The target was a rhodanese domain-containing protein from the PVC group.

Target sequence: MIDPSWEVDVPSVMEMKSVRMIDIRTADEVAFAPLAGEHEHIPMDRLLNEPEAIHPDEVTILVCAAGIRSGMATEWFRKQGVDSVYSLIGGQPVWNQIYTMN

Starting nanobody binder, numbered sequentially along the chain: QVQLVESGGGLVQAGGSLRLSCAASGSISRFNSMGWYRQAPGKQREVVATSFRSGSTKYADSVKGRFTISRDNDKNTVDLQMNNLKPEDTADYYCRAFILVSEDDLREYWGQGTQVTVSS

The predicted pose of the binder on its target:
């Protein structure tokens, strides 16, 4: 169970002036249903092997299909002492729905 | 199934050094991270040092410059060299490891701990 203070909803992310978004889904998932807007793609297994990709000076939002994998990755980073990372509630489908409405 | 066994704890004078070792029952090259955590009586468990598979390391601010984590893939060990020890370093020290088995399965393993006591 992830700490709720490590989760963020889509409206809150859209209000942030400077935020980094990382899509942690597999390449096949990204090809099938691309994440809307400006982002990076770093699959979860690669991210957990290269944790220096997360910079402590910037807020980073992890995005997956439903928020489960991103919650696991966020918890893992927090347990390693990396406090700049958050999980997006609802994942790519909720993000895309709200992003494309505007 | 992974077993982690810590060794090297004991009683030491302030300013002294200790080296903790964590031996794994299997190959550590598959672990996404291995590290050391500590828990003093009545306090929450805190991260001390982490060795990531990439070779990068991360330290708690309270131990930076004094503690060094190192990984030996051939011996399947992760060591914590602790120098210039202070009484506030007194705690049970635990080895911890993570492995991503599948995209939905991130497993966590703990050792049973080793006690470090730093006397003033």
């Amino acid at each position: 169970m992830i700490d709720p203070s490590w989760e963020v909803d889509v409206p809150s992310v859209m209000e942030m002036k400077s935020v980094r978004m990382i899509d942690i889904r597999t390449a096949d998932e990204v090809a099938f249903a691309p994440l809307a807007g400006e982002h990076e793609h770093i699959p979860m297994d690669r991210l957990l092997n290269e944790p220096e990709a997360i910079h402590p000076d910037e807020v980073t939002i992890l995005v997956c299909a439903a928020g489960i994998r991103s919650g696991m990755a966020t918890e893992w980073f927090r347990k390693q002492g990396v406090d700049s990372v958050y999980s997006l509630i609802g994942g790519q489908p909720v993000w895309n729905q709200i992003y494309t409405m505007n | 199934q992974v077993q982690l066994v810590e060794s090297g704890g004991g009683l030491v004078q302030a300013g002294g050094s200790l080296r903790l070792s964590c031996a794994a029952s299997g190959s550590i090259s598959r672990f996404n991270s291995m590290g050391w955590y500590r828990q003093a009586p009545g306090k929450q468990r805190e991260v001390v040092a982490t060795s990531f598979r990439s070779g990068s390391t991360k330290y708690a601010d309270s131990v930076k410059g004094r503690f060094t984590i190192s990984r030996d893939n051939d011996k399947n060990t992760v060591d914590l060299q602790m120098n210039n020890l202070k009484p506030e370093d007194t705690a049970d020290y635990y080895c911890r490891a993570f492995i991503l088995v599948s995209e939905d399965d991130l497993r966590e393993y703990w050792g049973q701990g080793t006690q470090v006591t730093v006397s003033s």

Every structure and effect described here was predicted by computation rather than measured.

With the first candidate, p.Phe52Ile and p.Lys58Phe in CDR2 plus p.Arg96Tyr in CDR3, predicted binding went down. The mutations shrank one aromatic side chain and replaced two positive charges with rings. Neither this candidate nor the starting design could be placed reliably on the target, so contacts could not explain the loss. The starting design remained the running best.

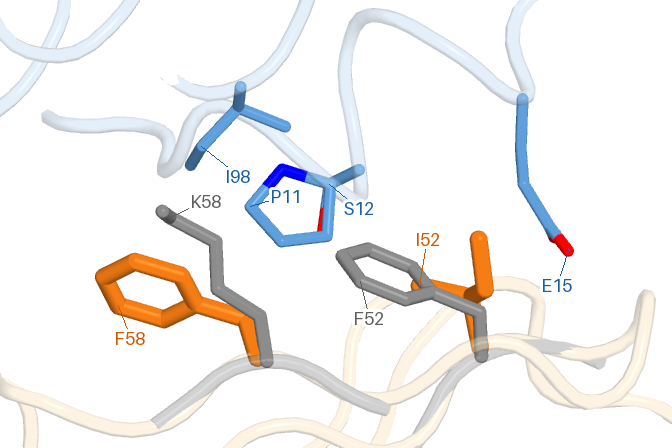
Mutations p.Phe52Ile and p.Lys58Phe with target Pro11, Ser12, Glu15 and Ile98, the old binder overlaid on the new pose (old side chains gray, new ones orange, target residues blue). These views use one predicted model apiece and draw its polar contacts as dashes; some don't hold up in repeat predictions, and the text doesn't count them.

The pair p.Ser54Arg in CDR2 and p.Phe98Trp in CDR3 was predicted to be detrimental to binding, relative to the running best. Both side chains grew, but the binder's position stayed too uncertain to suggest a cause.

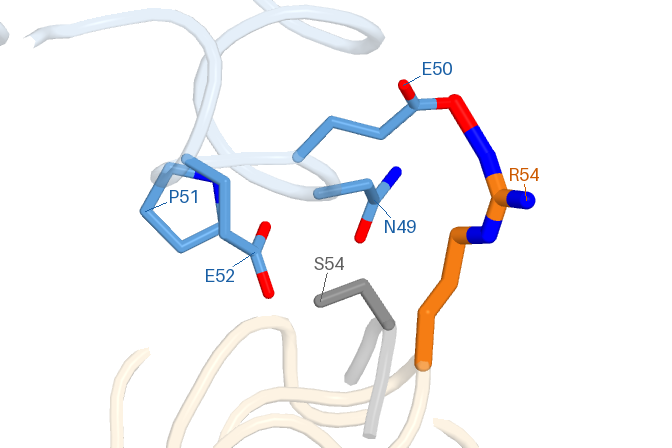
Mutation p.Ser54Arg with target Asn49, Glu50, Pro51 and Glu52.

Together, p.Asn32Asp in CDR1 and p.Glu108Asp in CDR3 were expected to lower affinity. One added a negative charge and the other shortened an acidic side chain, again with no dependable contacts to interpret.

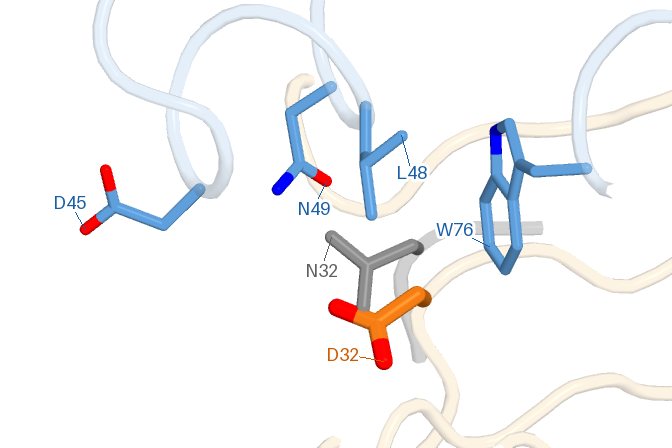
Mutation p.Asn32Asp with target Asp45, Leu48, Asn49 and Trp76.

Introducing p.Leu106Ile and p.Glu108Gln into CDR3 decreased predicted affinity. Moving a branch point and removing a charge left the binding mode unresolved, and the starting design was kept.

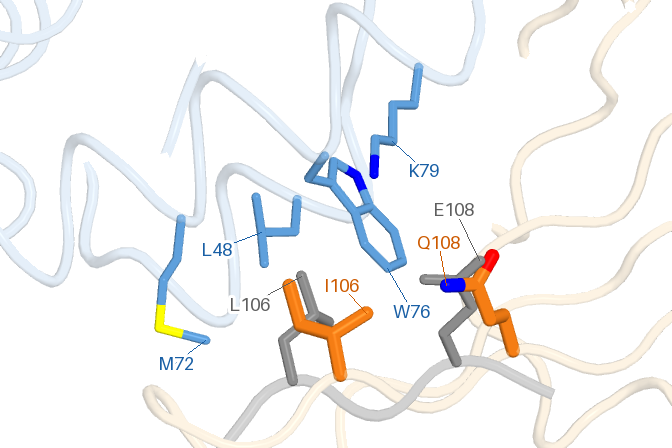
Mutations p.Leu106Ile and p.Glu108Gln with target Leu48, Met72, Trp76 and Lys79.

For the candidate with p.Asn32Leu and p.Phe98Tyr, the predicted result was a gain in binding over the running best. The binder now took up a well-defined position. Its Leu32 rested against target Leu48, Asn49 and Trp76, and its Tyr98 against target Trp76 and Gln80. Leucine plausibly suited this largely nonpolar helical patch better than asparagine or aspartate, although the two mutations could not be credited separately. Both were carried forward.

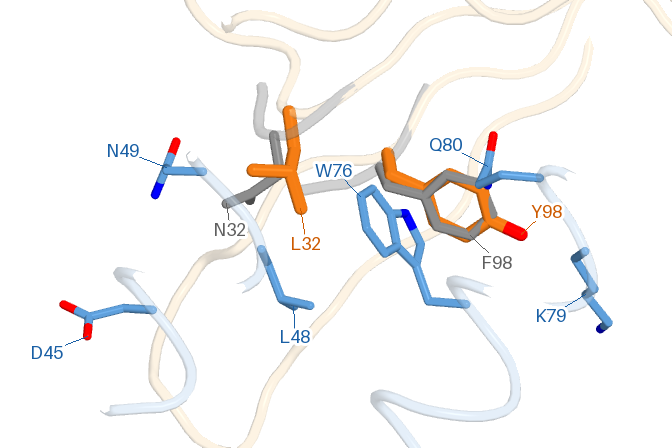
Mutations p.Asn32Leu and p.Phe98Tyr with target Leu48, Asn49, Trp76 and Gln80.

With p.Thr50His in CDR2 and p.Leu100Arg in CDR3, modelled binding went down sharply. Binder Thr50 had hydrogen-bonded to target Gln80, while Leu100 had lain against target Asp45 and Leu48. The candidate lost its defined placement. Histidine may have crowded the glutamine, and arginine, despite the nearby acid, may have been a poor neighbor for the target's leucine.

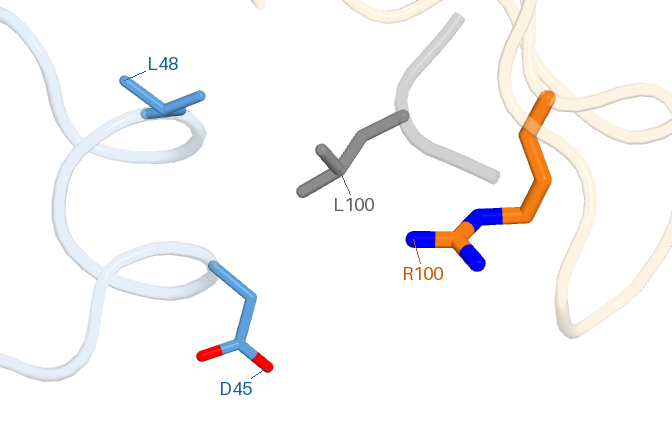
Mutation p.Leu100Arg, overlaid on the earlier pose, with target Asp45 and Leu48.

The combination of p.Leu32Asn and p.Lys58Tyr was predicted to be strongly detrimental to binding. It removed the leucine that met target Leu48, Asn49 and Trp76, along with a lysine that touched target Gly81 and Val82 and hydrogen-bonded to the glycine's backbone. No reliable complex emerged, so binder Tyr98 was not enough to hold the arrangement in this background.

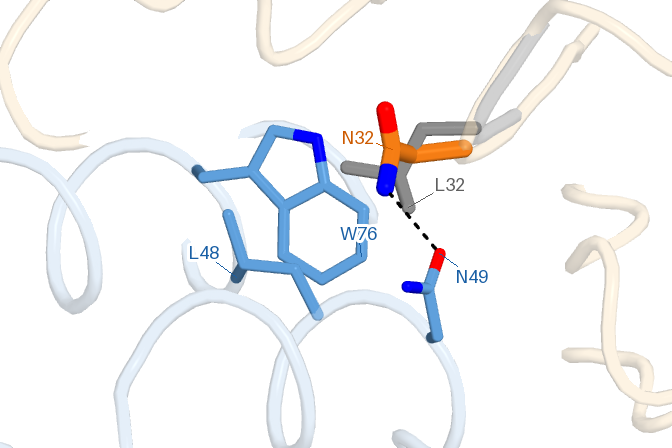
Mutation p.Leu32Asn with target Leu48, Asn49 and Trp76.

In the binder, p.Phe52Tyr, p.Leu100Asp and p.Leu106Val were expected to lower affinity greatly. Phe52 had nestled against target Pro51, Trp76 and Gln80, and Leu106 against target Met72 and Trp76. The new contacts were uncertain. Aspartate at position 100 could have repelled target Asp45, valine may have fallen short of its partners, and the tyrosine hydroxyl may have lacked room.

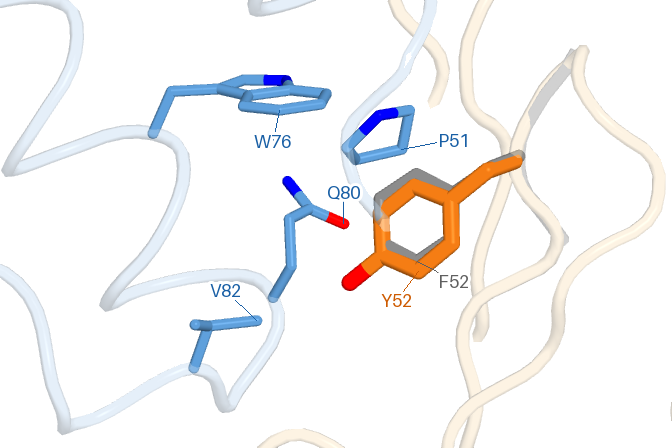
Mutation p.Phe52Tyr, overlaid on the earlier pose, with target Pro51, Trp76, Gln80 and Val82.

Introducing p.Ser56Ala and p.Leu106Trp markedly decreased computed affinity and left the placement unclear. Binder Ser56, in CDR2, had only grazed target Pro51 and Glu52, whereas Leu106 had packed against target Met72 and Trp76. An oversized ring at position 106 was therefore a plausible cause, though not an isolated one.

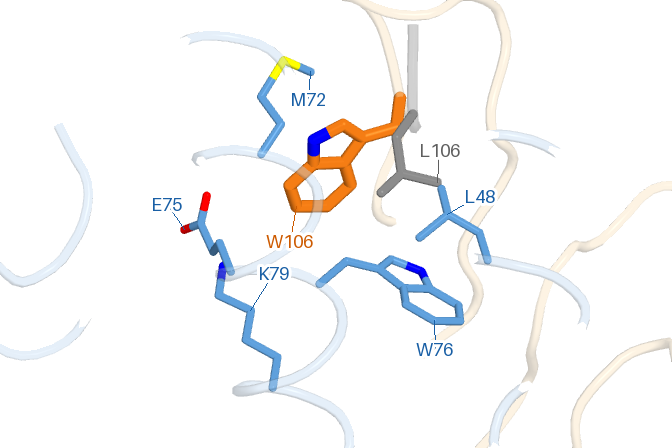
Mutation p.Leu106Trp with target Leu48, Met72, Glu75, Trp76 and Lys79.

For p.Ile99Leu with p.Asp104Leu, both in CDR3, the result was a predicted gain in binding. Binder position 99 had no lasting target contact before or after, and position 104 merely brushed target Arg69 and Met72 in both designs. The contacts thus did not explain the gain. This candidate became the running best.

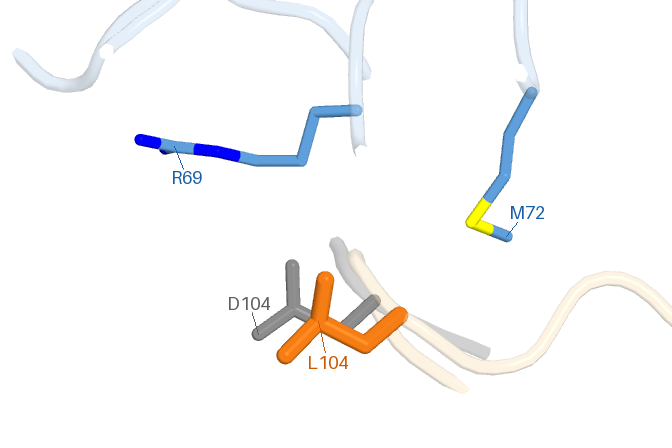
Mutation p.Asp104Leu with target Arg69 and Met72.

With p.Leu32Phe and p.Phe52His, predicted binding fell steeply, and the binder no longer docked convincingly. Both original residues had leaned on target Trp76. Phenylalanine may have been too bulky beside target Leu48 and Asn49, or histidine too polar for the surface around target Pro51.

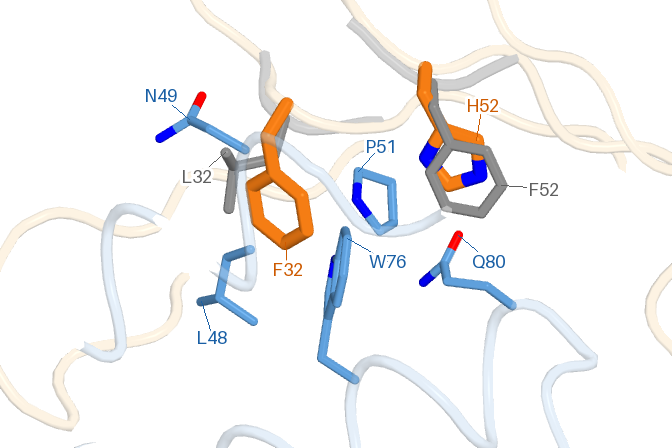
Mutations p.Leu32Phe and p.Phe52His, overlaid on the earlier pose, with target Leu48, Asn49, Pro51, Trp76 and Gln80.

The trio p.Ser33Ala, p.Tyr98Phe and p.Leu104Arg was predicted to be highly detrimental to binding, with no trustworthy pose. Binder Ser33, in CDR1, had hydrogen-bonded to target Trp76 and Gln80, which an alanine side chain cannot do. Tyr98 lost its hydroxyl beside the same pair, and the new arginine may have been repelled by target Arg69.

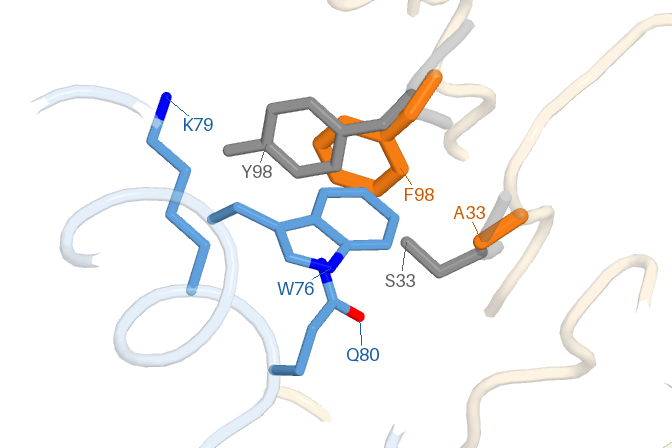
Mutations p.Tyr98Phe and p.Ser33Ala with target Trp76, Lys79 and Gln80.

Together, p.Leu32Lys, p.Arg96Trp and p.Tyr98Phe were expected to lower affinity, although the complex stayed well defined. Binder Lys32 still lay along target Leu48 and Trp76. It also formed a salt bridge with target Asp45 and hydrogen bonds to that residue's backbone and to target Asn49. Binder Arg96 had sat near the like-charged target Lys79, whereas Trp96 met target Gln80. Phe98 kept the ring contacts with target Trp76 and Gln80, so the hydroxyl was not essential for docking here.

Elsewhere, target Leu48 lost binder Leu100 and gained Leu106, and binder Glu103 came close to another acid, target Glu29. These shifts, or the cost of partly burying a lysine, may have outweighed the new bonds. The candidate was set aside.

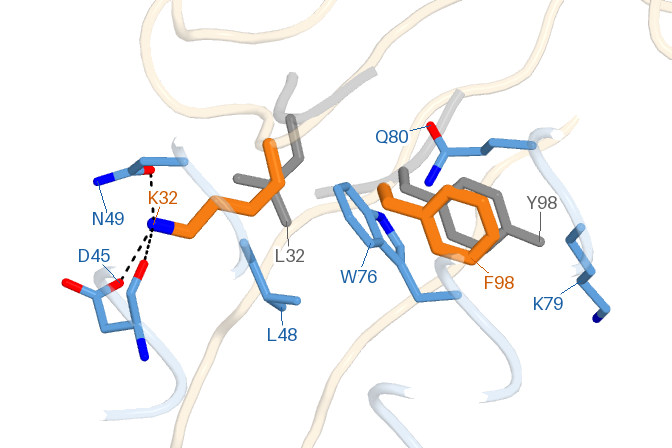
Mutations p.Leu32Lys and p.Tyr98Phe with target Asp45, Leu48, Asn49, Trp76 and Gln80.

Introducing p.Phe52Asn and p.Glu103Ser greatly decreased predicted affinity and unsettled the pose. The first removed the ring covering target Pro51, Trp76 and Gln80. The second removed a CDR3 glutamate that had touched target Met44 and formed a salt bridge with target Arg69. Either small polar replacement could have left its partners out of reach.

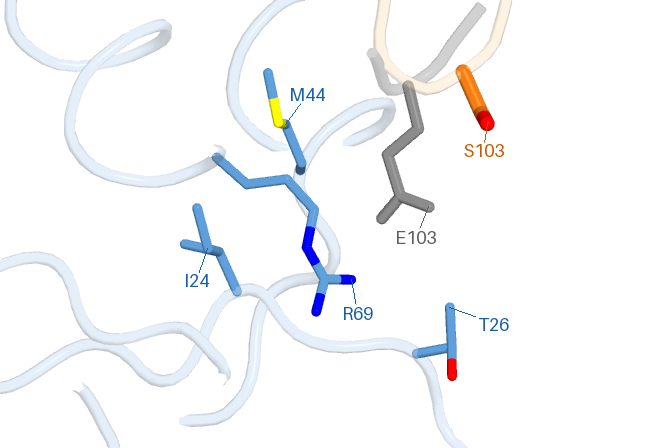
Mutation p.Glu103Ser, overlaid on the earlier pose, with target Ile24, Thr26, Met44 and Arg69.

For p.Thr50Leu with p.Ser54Arg, the result was a large loss in modelled binding. Binder Thr50 had sat against target Gln80, and Ser54 had hydrogen-bonded to target Glu52. Arginine might seem a natural partner for that glutamate, but no clear complex formed, perhaps because one or both sites needed a small side chain.

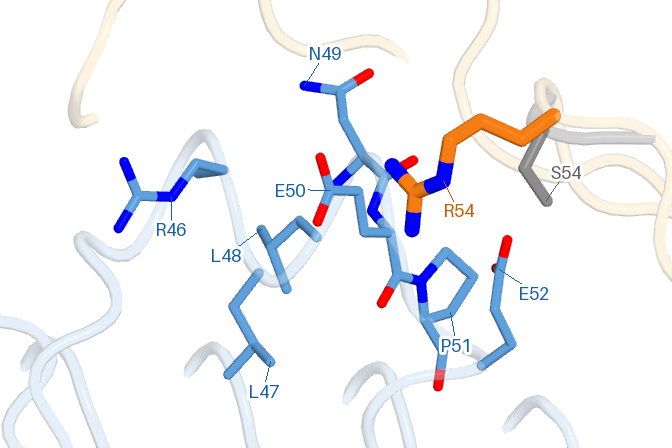
Mutation p.Ser54Arg, overlaid on the earlier pose, with target residues Arg46 through Glu52.

With p.Arg30Ser, p.Leu32Asn and p.Leu104Asp, predicted binding went far down and the placement became uncertain. Binder Arg30, in CDR1, had made no consistent contact, and Leu104 only a glancing one. Losing Leu32 from target Leu48, Asn49 and Trp76 was the readiest explanation, although the mutation at 104 also reversed half of an earlier favorable pair.

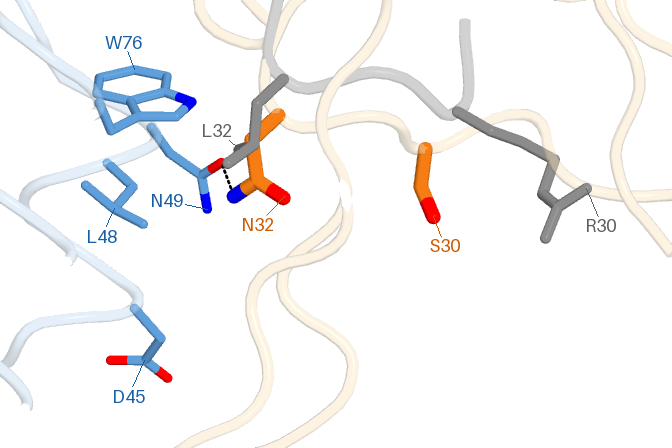
Mutations p.Leu32Asn and p.Arg30Ser with target Asp45, Leu48, Asn49 and Trp76.

The pair p.Leu32Asn and p.Leu106Gln was predicted to be severely detrimental to binding. Two leucines touching target Trp76 became polar amides, and the binder had no settled position. Every return to Asn32 had now accompanied a large loss, suggesting that nonpolar packing mattered there.

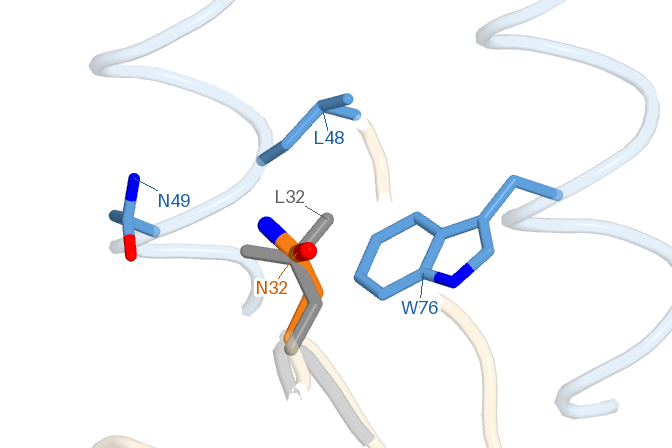
Mutation p.Leu32Asn, overlaid on the earlier pose, with target Leu48, Asn49 and Trp76.

In the binder, p.Arg53Ile, p.Arg96Ala and p.Ser102Asn were expected to raise affinity greatly. In CDR2, Arg53 had scarcely reached target Asn49, whereas Ile53 packed against it. Ala96 made no persistent contact but removed the positive charge near target Lys79, and position 102 had no steady partner before or after. Binder Tyr37, in the framework, also gained a hydrogen bond to target Gln80. Better packing and reduced repulsion may both have helped, but no mutation was tested alone, and the candidates with tyrosine or tryptophan at 96 had fared worse despite also removing that charge. All three mutations were kept.

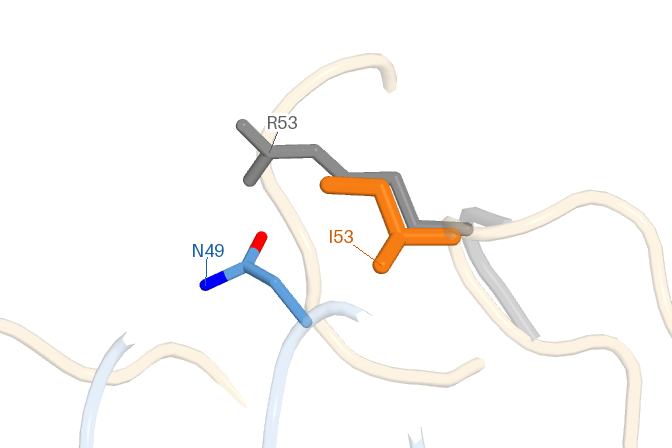
Mutation p.Arg53Ile with target Asn49.

That candidate was the best overall, with predicted binding far above the start and a confidently modelled interface. It carried p.Asn32Leu, p.Arg53Ile, p.Arg96Ala, p.Phe98Tyr, p.Ile99Leu, p.Ser102Asn and p.Asp104Leu.

Final sequence: QVQLVESGGGLVQAGGSLRLSCAASGSISRFLSMGWYRQAPGKQREVVATSFISGSTKYADSVKGRFTISRDNDKNTVDLQMNNLKPEDTADYYCAAYLLVNELDLREYWGQGTQVTVSS

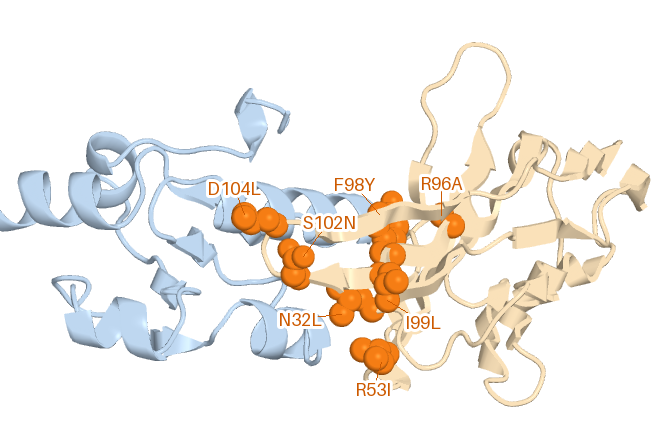
The final complex, with the target pale blue, the binder pale orange and side chains that differ from the start as orange spheres.

The predictions favored a binder that surrounded target Trp76 and its neighbors with well-sized nonpolar groups: leucines at 32, 100 and 106, phenylalanine at 52 and an aromatic ring at 98. Binder Ser33 and Tyr37 supplied hydrogen bonds to target Gln80, with a compact Thr50 alongside. Around this center, the favored design paired binder Ile53 with target Asn49, Ser54 with target Glu52, and Lys58 with target Gly81 and Val82. Its Glu103 and Glu108 formed salt bridges with target Arg69 and Lys79, respectively, and position 96 was small and neutral.

The predictions disfavored candidates with polar or aromatic residues at binder position 32, larger side chains at 50 or 54, charges at 100, or replacements for Ser33, Phe52, Lys58, Glu103 or Leu106. Because every candidate combined mutations, these preferences for single positions remained inferences.